The target is a FaeA-like family protein from Enterobacterales.

Target sequence: MYSERKLRTLKKREILQALTELCKDLNSETPSGSTLPELEFWPKTRQIADRCDASIYVTRAILLQLEEEGKVIKSPQLYFNSLRWFIKKAHS

Starting binder sequence: MSRKELEARTRRVVRRAFRENLSELREIGLGSERDMREMVEAAALVVESEALLLRFVRTMPYF

Here is the predicted structure of the unmutated complex.
């Protein structure tokens, strides 16, 4: 039995994992020594929501929370009227 | 501020922001009454601080 707090925590983890997987393919295509790929390649909110089977509205809200926590990067500008997201890589 | 007070404020503020951004939201296909209800409920579920509420509103109408 899950409370709303536990549901939010599970969704945060799922969304982080989904974004990490989407970004992993992009990182392998970006030459080493570069910072981040072009904004057109950054995952959209809908792509992340679809991977988690979550509403786009909940996904957007959680992504904004994760950005505030320093775990994801929100694009500095829109691309085709959408927010773009990239994982903030933890260093080993 | 109590959790209930923050939730009530979140619902009011997001609903207002939705209506203030309605024409832009409709341009991206998100201007229905159902869209407003779902956006308000998502904010109420996730927002745990006034700082996050402000960020949620300031990024409207973008997704």
């Amino acid at each position: 039995m899950y409370s709303e707090r536990k549901l939010r925590t599970l969704k945060k983890r799922e969304i982080l994992q989904a974004l990490t997987e989407l970004c992993k393919d992009l990182n392998s295509e970006t030459p080493s020594g570069s910072t981040l790929p072009e904004l057109e390649f950054w995952p959209k909110t809908r792509q992340i929501a679809d991977r988690c089977d979550a509403s786009i509205y909940v996904t957007r809200a959680i992504l904004l929370q994760l950005e505030e926590e320093g775990k994801v990067i929100k694009s500095p500008q829109l691309y085709f009227n959408s927010l773009r997201w990239f994982i903030k890589k933890a260093h080993s | 501020m109590s959790r209930k007070e923050l939730e009530a404020r979140t619902r009011r503020v997001v609903r207002r922001a939705f209506r203030e951004n309605l024409s832009e939201l409709r341009e991206i296909g998100l201007g229905s009454e159902r869209d407003m209800r779902e956006m308000v409920e998502a904010a109420a579920l996730v927002v745990e601080s006034e700082a996050l509420l402000l960020r949620f509103v300031r990024t409207m109408p973008y997704f």

All structures and binding outcomes here are computational predictions, and none has been measured.

The first round makes the substitution L45W in the binder's second helix, where leucine rests against target E4 and has a backbone-mediated hydrogen bond with target R8. With L45W, the binder is predicted to bind more tightly, and this design becomes the baseline. The tryptophan lies against target L7, R8 and V58. Its broad ring probably covers more of this greasy patch, including the hydrocarbon stem of the arginine.

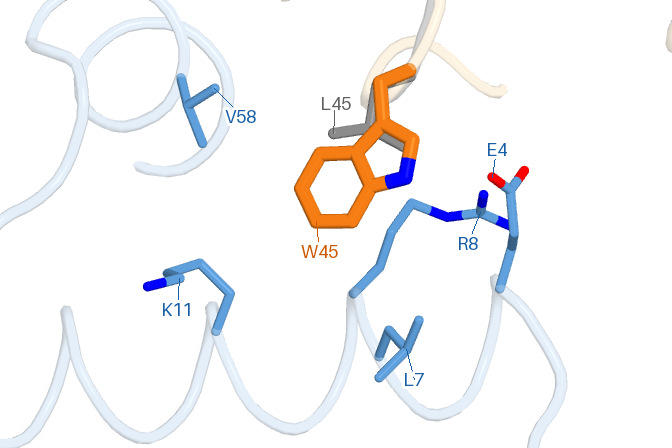
L45W beside target E4, L7, R8 and V58, with the old side chain in gray, the new one in orange and target residues in blue. Only one of the repeated predictions is pictured each time, with dashes for its possible hydrogen bonds; the description keeps to bonds found in a majority of the models.

Round 2 tries W45E, replacing the ring that contacts target L7, R8 and V58. Predicted affinity decreases relative to the baseline, so W45 stays. Glutamate keeps only a backbone-mediated hydrogen bond with target R8. An acid near an arginine can look attractive, but no salt bridge forms, and the lost nonpolar contact is the likely cost.

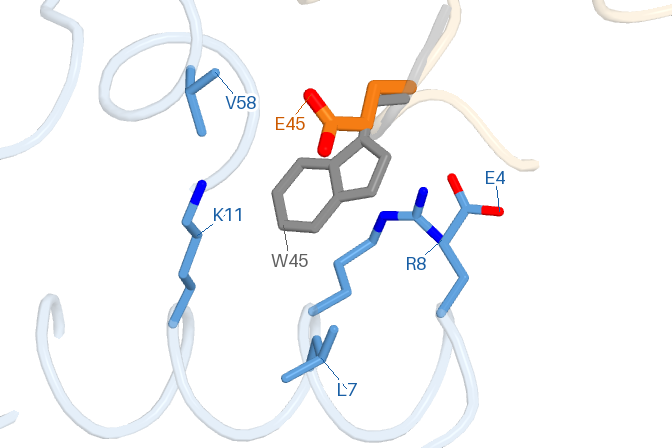
W45E with target L7, R8 and V58.

Round 3 makes F63V at the binder's tail. The phenylalanine touches target I56, Y57 and R60, and its backbone hydrogen-bonds to that of target L83. The predicted verdict is destabilizing for binding, and F63 is kept. Valine touches only target I56, the bond to L83 goes, and binder Y62 loses its bond to target R60. Valine seems too short to span this site.

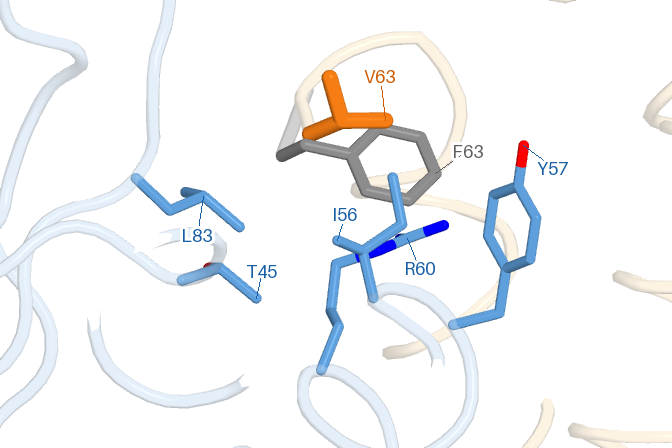
F63V with target I56, Y57, R60 and L83.

Round 4 tests D35Y in the second helix, where aspartate hydrogen-bonds to target Y57. The variant is predicted to underperform the baseline by a wide margin and is dropped. The new tyrosine leans against target Y57 without that bond. Farther away, binder W45 shifts off target L7, and binder E48 loses its salt bridge to target R8. Ring contact appears to be a poor replacement for an acid that can accept a hydrogen bond from the target's hydroxyl.

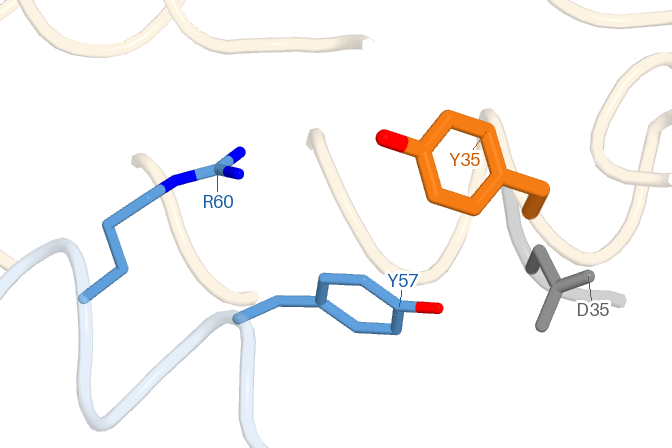
D35Y with target Y57 and R60.

Round 5 combines E38M, A51N, F56L and T59Q. In the baseline, binder E38 touches target Y57 and binder A51 grazes target E68. Binder F56 lies against target A61 and L64, and both it and T59 hydrogen-bond with target R60. With these substitutions, the binder is predicted to bind far less tightly, and the baseline stands. The variant cannot be placed reliably on the target, so there are no new contacts to read. Shrinking F56 could remove useful packing, but its effect is not separated from the others.

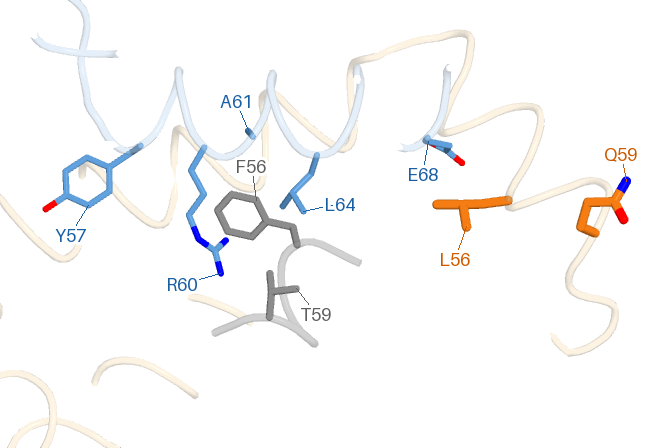
F56L and T59Q, laid onto the earlier design's pose, with target R60, A61 and L64.

Round 6 makes D35M, A42W, L52S and Y62G. Binder D35 bonds to target Y57, A42 sits against target Y57 and V58, and L52 touches target L64 and Q65. Binder Y62 reaches target R60, L78, N81 and L83. Predicted affinity falls sharply, and the set is discarded. No dependable binding arrangement emerges. Tryptophan may crowd the space that alanine occupies, while serine and glycine give up nonpolar surface, but any of the substitutions could be responsible.

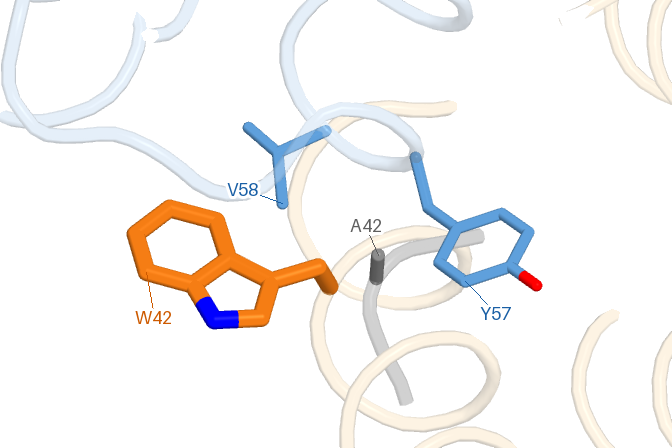
A42W with target Y57 and V58.

Round 7 brings together D35I, R55F, T59W and Y62V. These replace the binder's hydrogen-bond partner for target Y57, its salt-bridge partner for target E67, and two residues bonded to target R60, of which Y62 also touches target L78, N81 and L83. The combination is predicted to be strongly destabilizing for binding and is not kept. Its position on the target is uncertain. Swapping so many polar side chains for hydrophobic ones plausibly removes interactions that orient the binder.

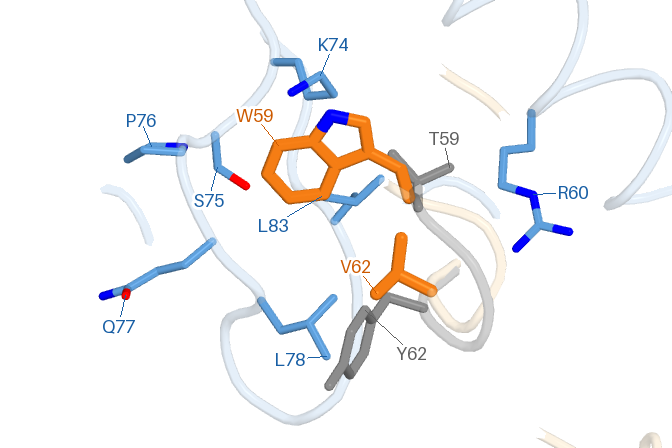
Y62V and T59W with target R60, L78 and L83.

Round 8 tests M39Q, W45L, F56R and M60Q. Binder M39 contacts target Y57, W45 covers target L7, R8 and V58, F56 meets target R60, A61 and L64, and M60 only brushes target R60. The variant is predicted to fall far short of the baseline, which remains in place. The prediction gives no trustworthy complex. W45L undoes the first round's gain, and F56R may put a positive charge near target R60, though their shares of the loss are unknown.

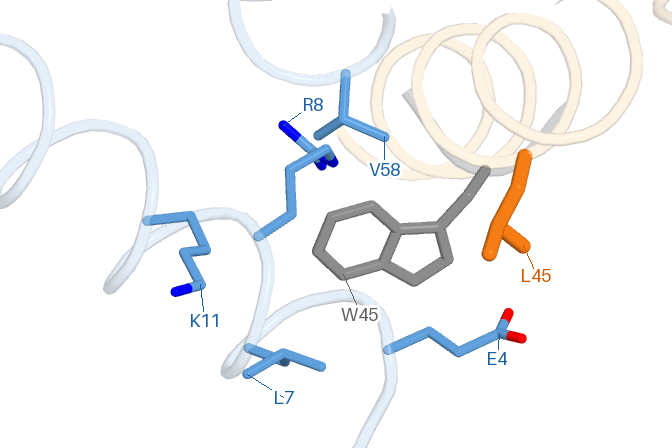
W45L with target L7, R8 and V58.

Round 9 makes L52F in the third helix, where leucine touches target L64 and Q65. With L52F, the binder is expected to bind about as tightly as before, so the baseline keeps leucine. The ring additionally reaches target A61, and binder V46 gains a hydrogen bond to target Q65. However, binder E48 loses its salt bridge to target R8, and binder F56 its bond to target R60. The gains and losses may simply cancel.

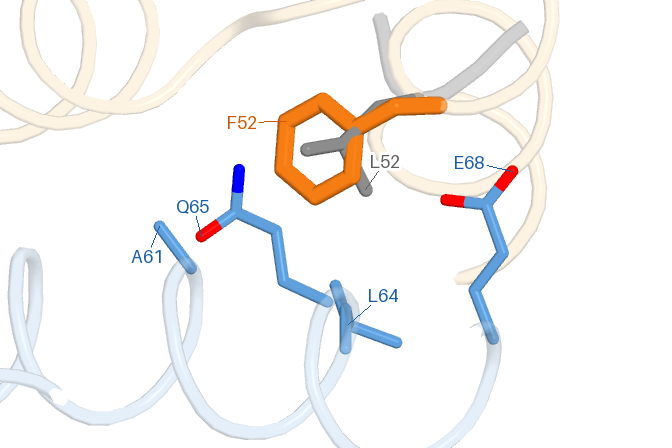
L52F with target A61, L64 and Q65.

Round 10 combines R3K, M39R, W45Q and R55Q. Binder R3 sits near the similarly charged target R8, M39 touches target Y57, W45 covers target L7, R8 and V58, and R55 pairs with target E67. Predicted affinity drops far below the baseline, and none of these is carried forward. The variant has no well-defined placement. R3K preserves the positive charge, while the rest replace nonpolar contacts and a salt bridge, which together could explain the loss.

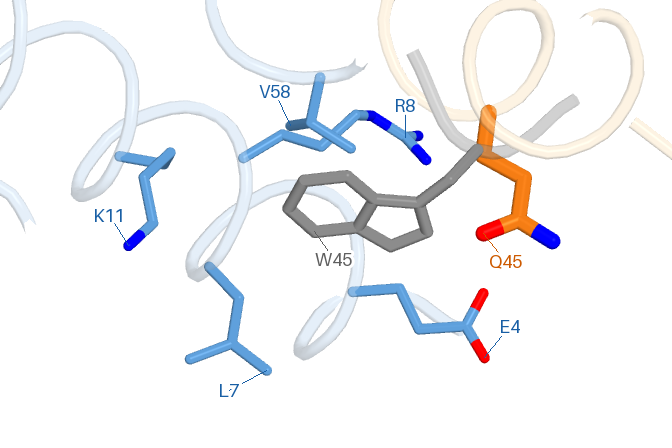
W45Q with target L7, R8 and V58.

Round 11 tries D35E, lengthening the acid that hydrogen-bonds to target Y57. The predicted verdict is roughly neutral for binding, and the baseline is unchanged. Glutamate keeps the bond and also lies against the target tyrosine. Taken with D35Y, this suggests that preserving the hydrogen bond matters more here than adding contact.

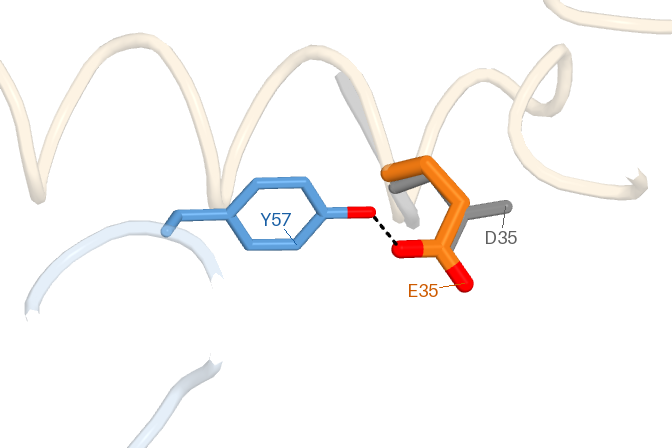
D35E with target Y57.

Round 12 makes L30I, E48D, Y62F and F63W. Binder L30 skims target R46 and Y57, and E48 forms salt bridges with target R5 and R8. At the tail, Y62 meets target R60, L78, N81 and L83, while F63 meets target I56, Y57, R60 and L83. The variant is predicted to do much worse than the baseline and is set aside. Binder D48 hardly reaches target R8, F62 loses target L83, and W63 retains only target I56. Each substitution looks conservative, yet together they seem to spoil the fit at both ends of the interface.

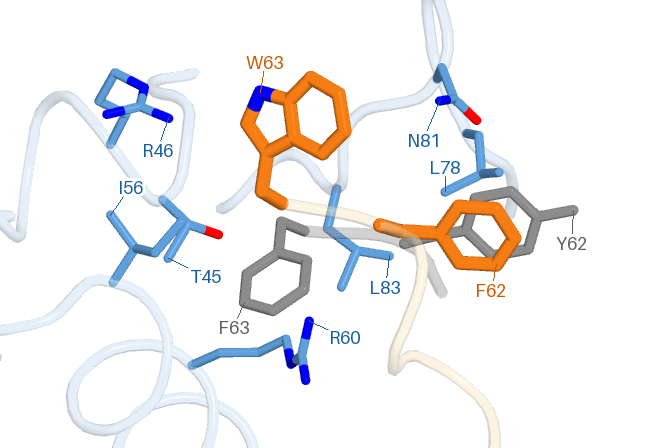
F63W and Y62F with target I56, R60, L78, N81 and L83.

Round 13 tests W45E, E48D, L52G and F56Y. Binder W45 covers target L7, R8 and V58, E48 pairs with target R5 and R8, L52 touches target L64 and Q65, and F56 meets target R60, A61 and L64. With this set, the binder is predicted to bind less tightly, and the baseline holds. Binder E45 again keeps only its bond with target R8, and D48 trades its salt bridges for a hydrogen bond to target Q65. Binder G52 makes almost no contact, while Y56 preserves the phenylalanine's contacts. W45E is unfavorable alone, so it may account for much of the decline.

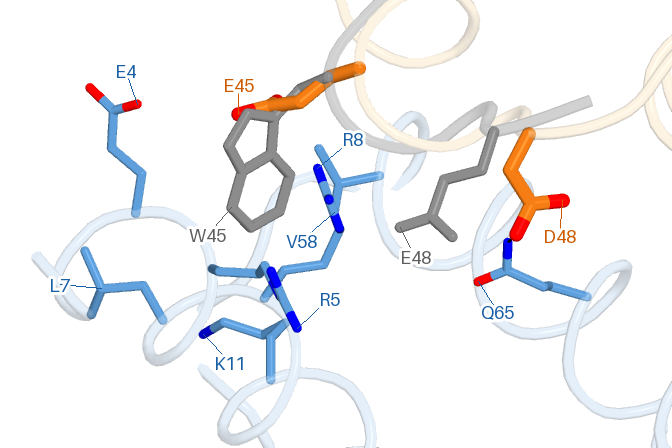
W45E and E48D with target R5, L7, R8, V58 and Q65.

Round 14 combines D35E, L52E, Y62L and F63I. Binder D35 bonds to target Y57, and L52 touches target L64 and Q65. Binder Y62 meets target R60, L78, N81 and L83, and F63 meets target I56, Y57, R60 and L83. Predicted affinity rises greatly, and all four substitutions enter the new baseline.

Binder E35 keeps the bond to target Y57, E52 hydrogen-bonds to target Q65, and R55 switches its salt bridge from target E67 to E68. Binder L62 gives up target L78 but holds its other partners. Binder I63 keeps the phenylalanine's contacts and adds a backbone-mediated hydrogen bond with target T45. A better-seated tail and the new polar contacts may both help. D35E is about neutral alone, but none of the other three is isolated.

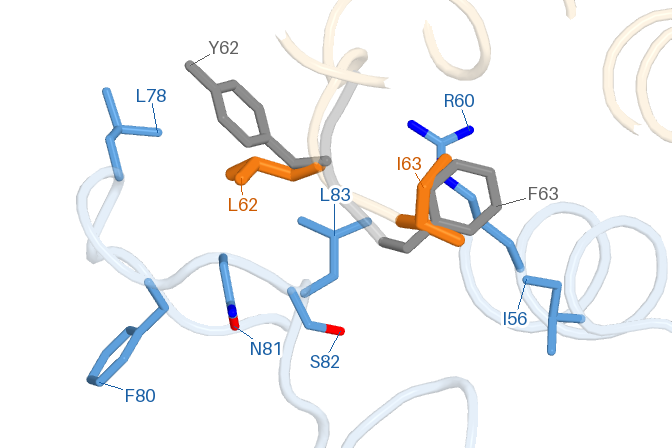
F63I and Y62L with target I56, R60, N81 and L83.

Round 15 repeats W45E on this baseline, where the tryptophan hydrogen-bonds to target E4 as well as covering target L7, R8 and V58. The substitution is predicted to be severely destabilizing for binding, so W45 stays. This time the binder cannot be positioned with any certainty. The improvements elsewhere apparently do not make this anchor dispensable.

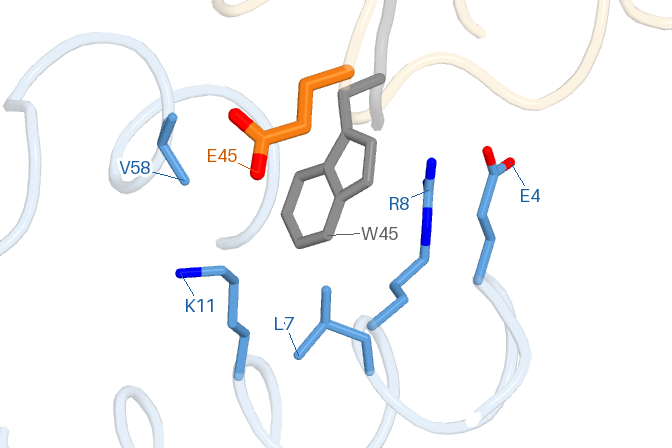
W45E with target E4, L7, R8 and V58.

Round 16 makes I63V. The isoleucine touches target I56, Y57 and R60 and has backbone-mediated bonds with target T45 and L83. The variant is predicted to trail the baseline badly, and I63 is retained. Valine preserves both bonds and the contact with target I56, but no longer reaches Y57 or R60. Binder E35 also loses its packing against target Y57. As in round 3, valine seems too small, even though it is only one carbon short of isoleucine.

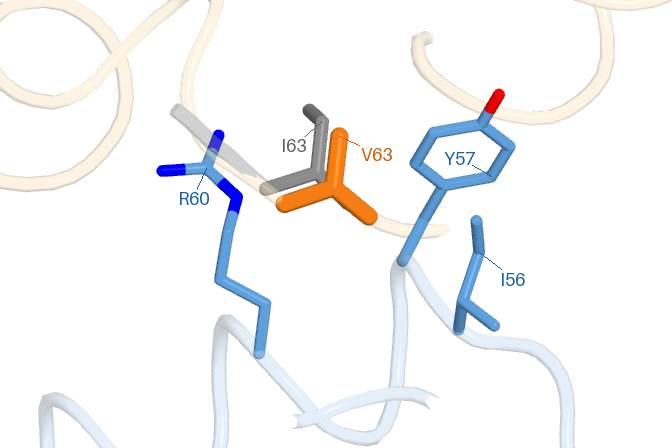
I63V with target I56, Y57 and R60.

Round 17 tries L30W in a binder loop, where leucine lightly brushes target R46, I56 and Y57. With L30W, the binder is predicted to bind much less tightly, and leucine stays. The ring settles against target I56 and Y57, but binder E35 loses its hydrogen bond to Y57. Binder F56 also parts from target L64, and binder I63 from target R60. The added bulk probably displaces more useful interactions than it creates.

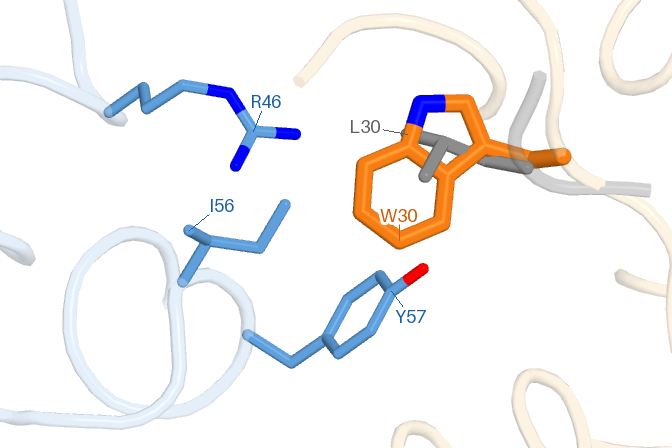
L30W with target R46, I56 and Y57.

Round 18 combines R16K, E35H, W45E and I63F. Binder R16 has no consistent contact with the target, E35 bonds to target Y57, and W45 meets target E4, L7, R8 and V58. Binder I63 meets target T45, I56, Y57, R60 and L83. Predicted affinity decreases steeply, and the baseline is kept. Binder K16 remains out of contact, H35 scarcely touches target Y57, E45 has no stable partner, and F63 misses target T45 and I56. W45E alone causes a large predicted loss, so this result says little about the other substitutions.

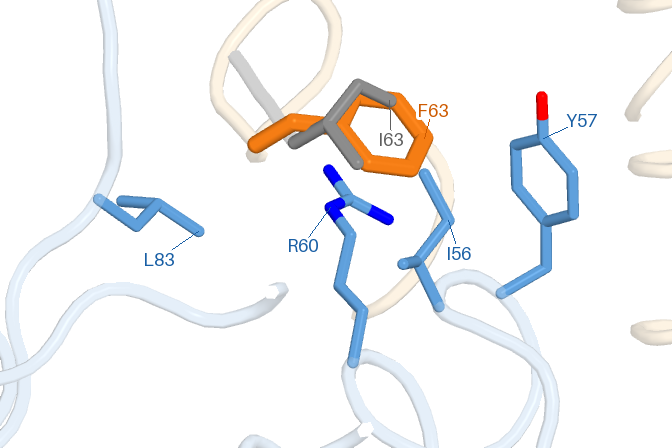
I63F with target I56, Y57, R60 and L83.

Round 19 makes I28A in the binder's first helix, at a residue with no lasting contact with the target. The predicted verdict is strongly destabilizing for binding, and I28 stays. Alanine makes no regular contact either, yet binder I63 loses its bond with target T45 and its packing against target R60. Direct contacts at position 28 do not explain this. The isoleucine may support the binder's own structure and so help position the tail.

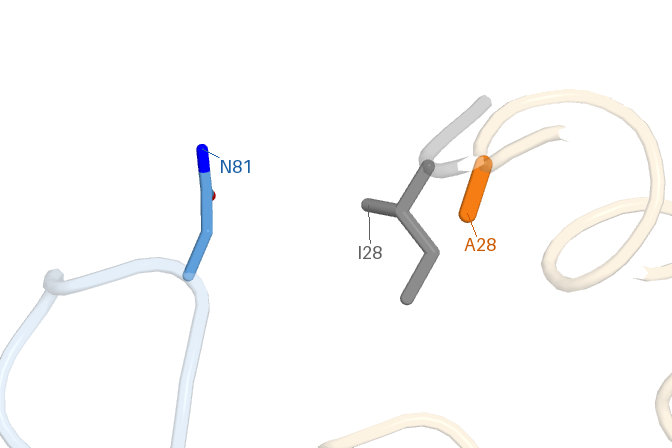
I28A with target N81.

The best design overall is the baseline from round 14, carrying D35E, W45 in place of L45, L52E, Y62L and F63I. It is predicted to bind far better than the starting design, with a confidently modelled interface.

Final binder sequence: MSRKELEARTRRVVRRAFRENLSELREIGLGSEREMREMVEAAAWVVESEAELLRFVRTMPLI

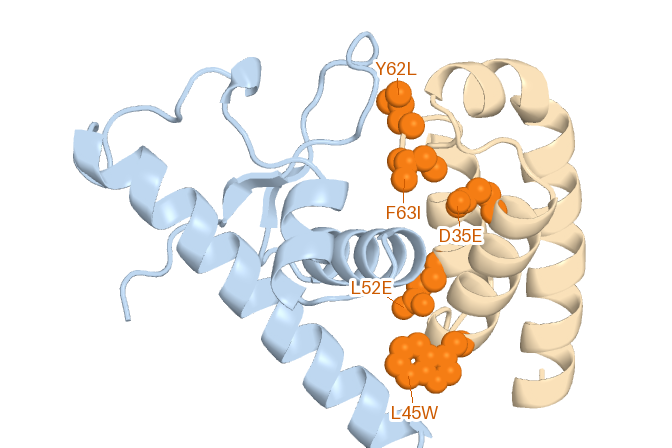
The whole final complex, with the target in pale blue, the binder in pale orange and side chains that differ from the start as orange spheres.

For this target, the predictions favor hydrophobic anchors at both ends of the interface. Binder position 45 does best with tryptophan over target L7, R8 and V58. Position 63 needs enough nonpolar reach to meet target I56, Y57 and R60, as isoleucine does, with leucine beside it at 62 against target N81 and L83. Between the anchors, the best design keeps A42, V46 and F56 against the target helix running from Y57 to L64, though none of these is tested alone.

Among polar contacts, the predictions favor an acid at binder position 35 that hydrogen-bonds to target Y57, and either aspartate or glutamate serves. The best design also pairs binder E52 with target Q65, R55 with target E68, and T59 with target R60. Position 52 appears fairly tolerant, since leucine and phenylalanine perform alike there.

The predictions disfavor glutamate at binder position 45, valine at 63, tyrosine at 35, tryptophan at 30 and alanine at 28. They favor filling the anchor sites while preserving the hydrogen bond to target Y57 and the binder residues that may hold those contacts in place.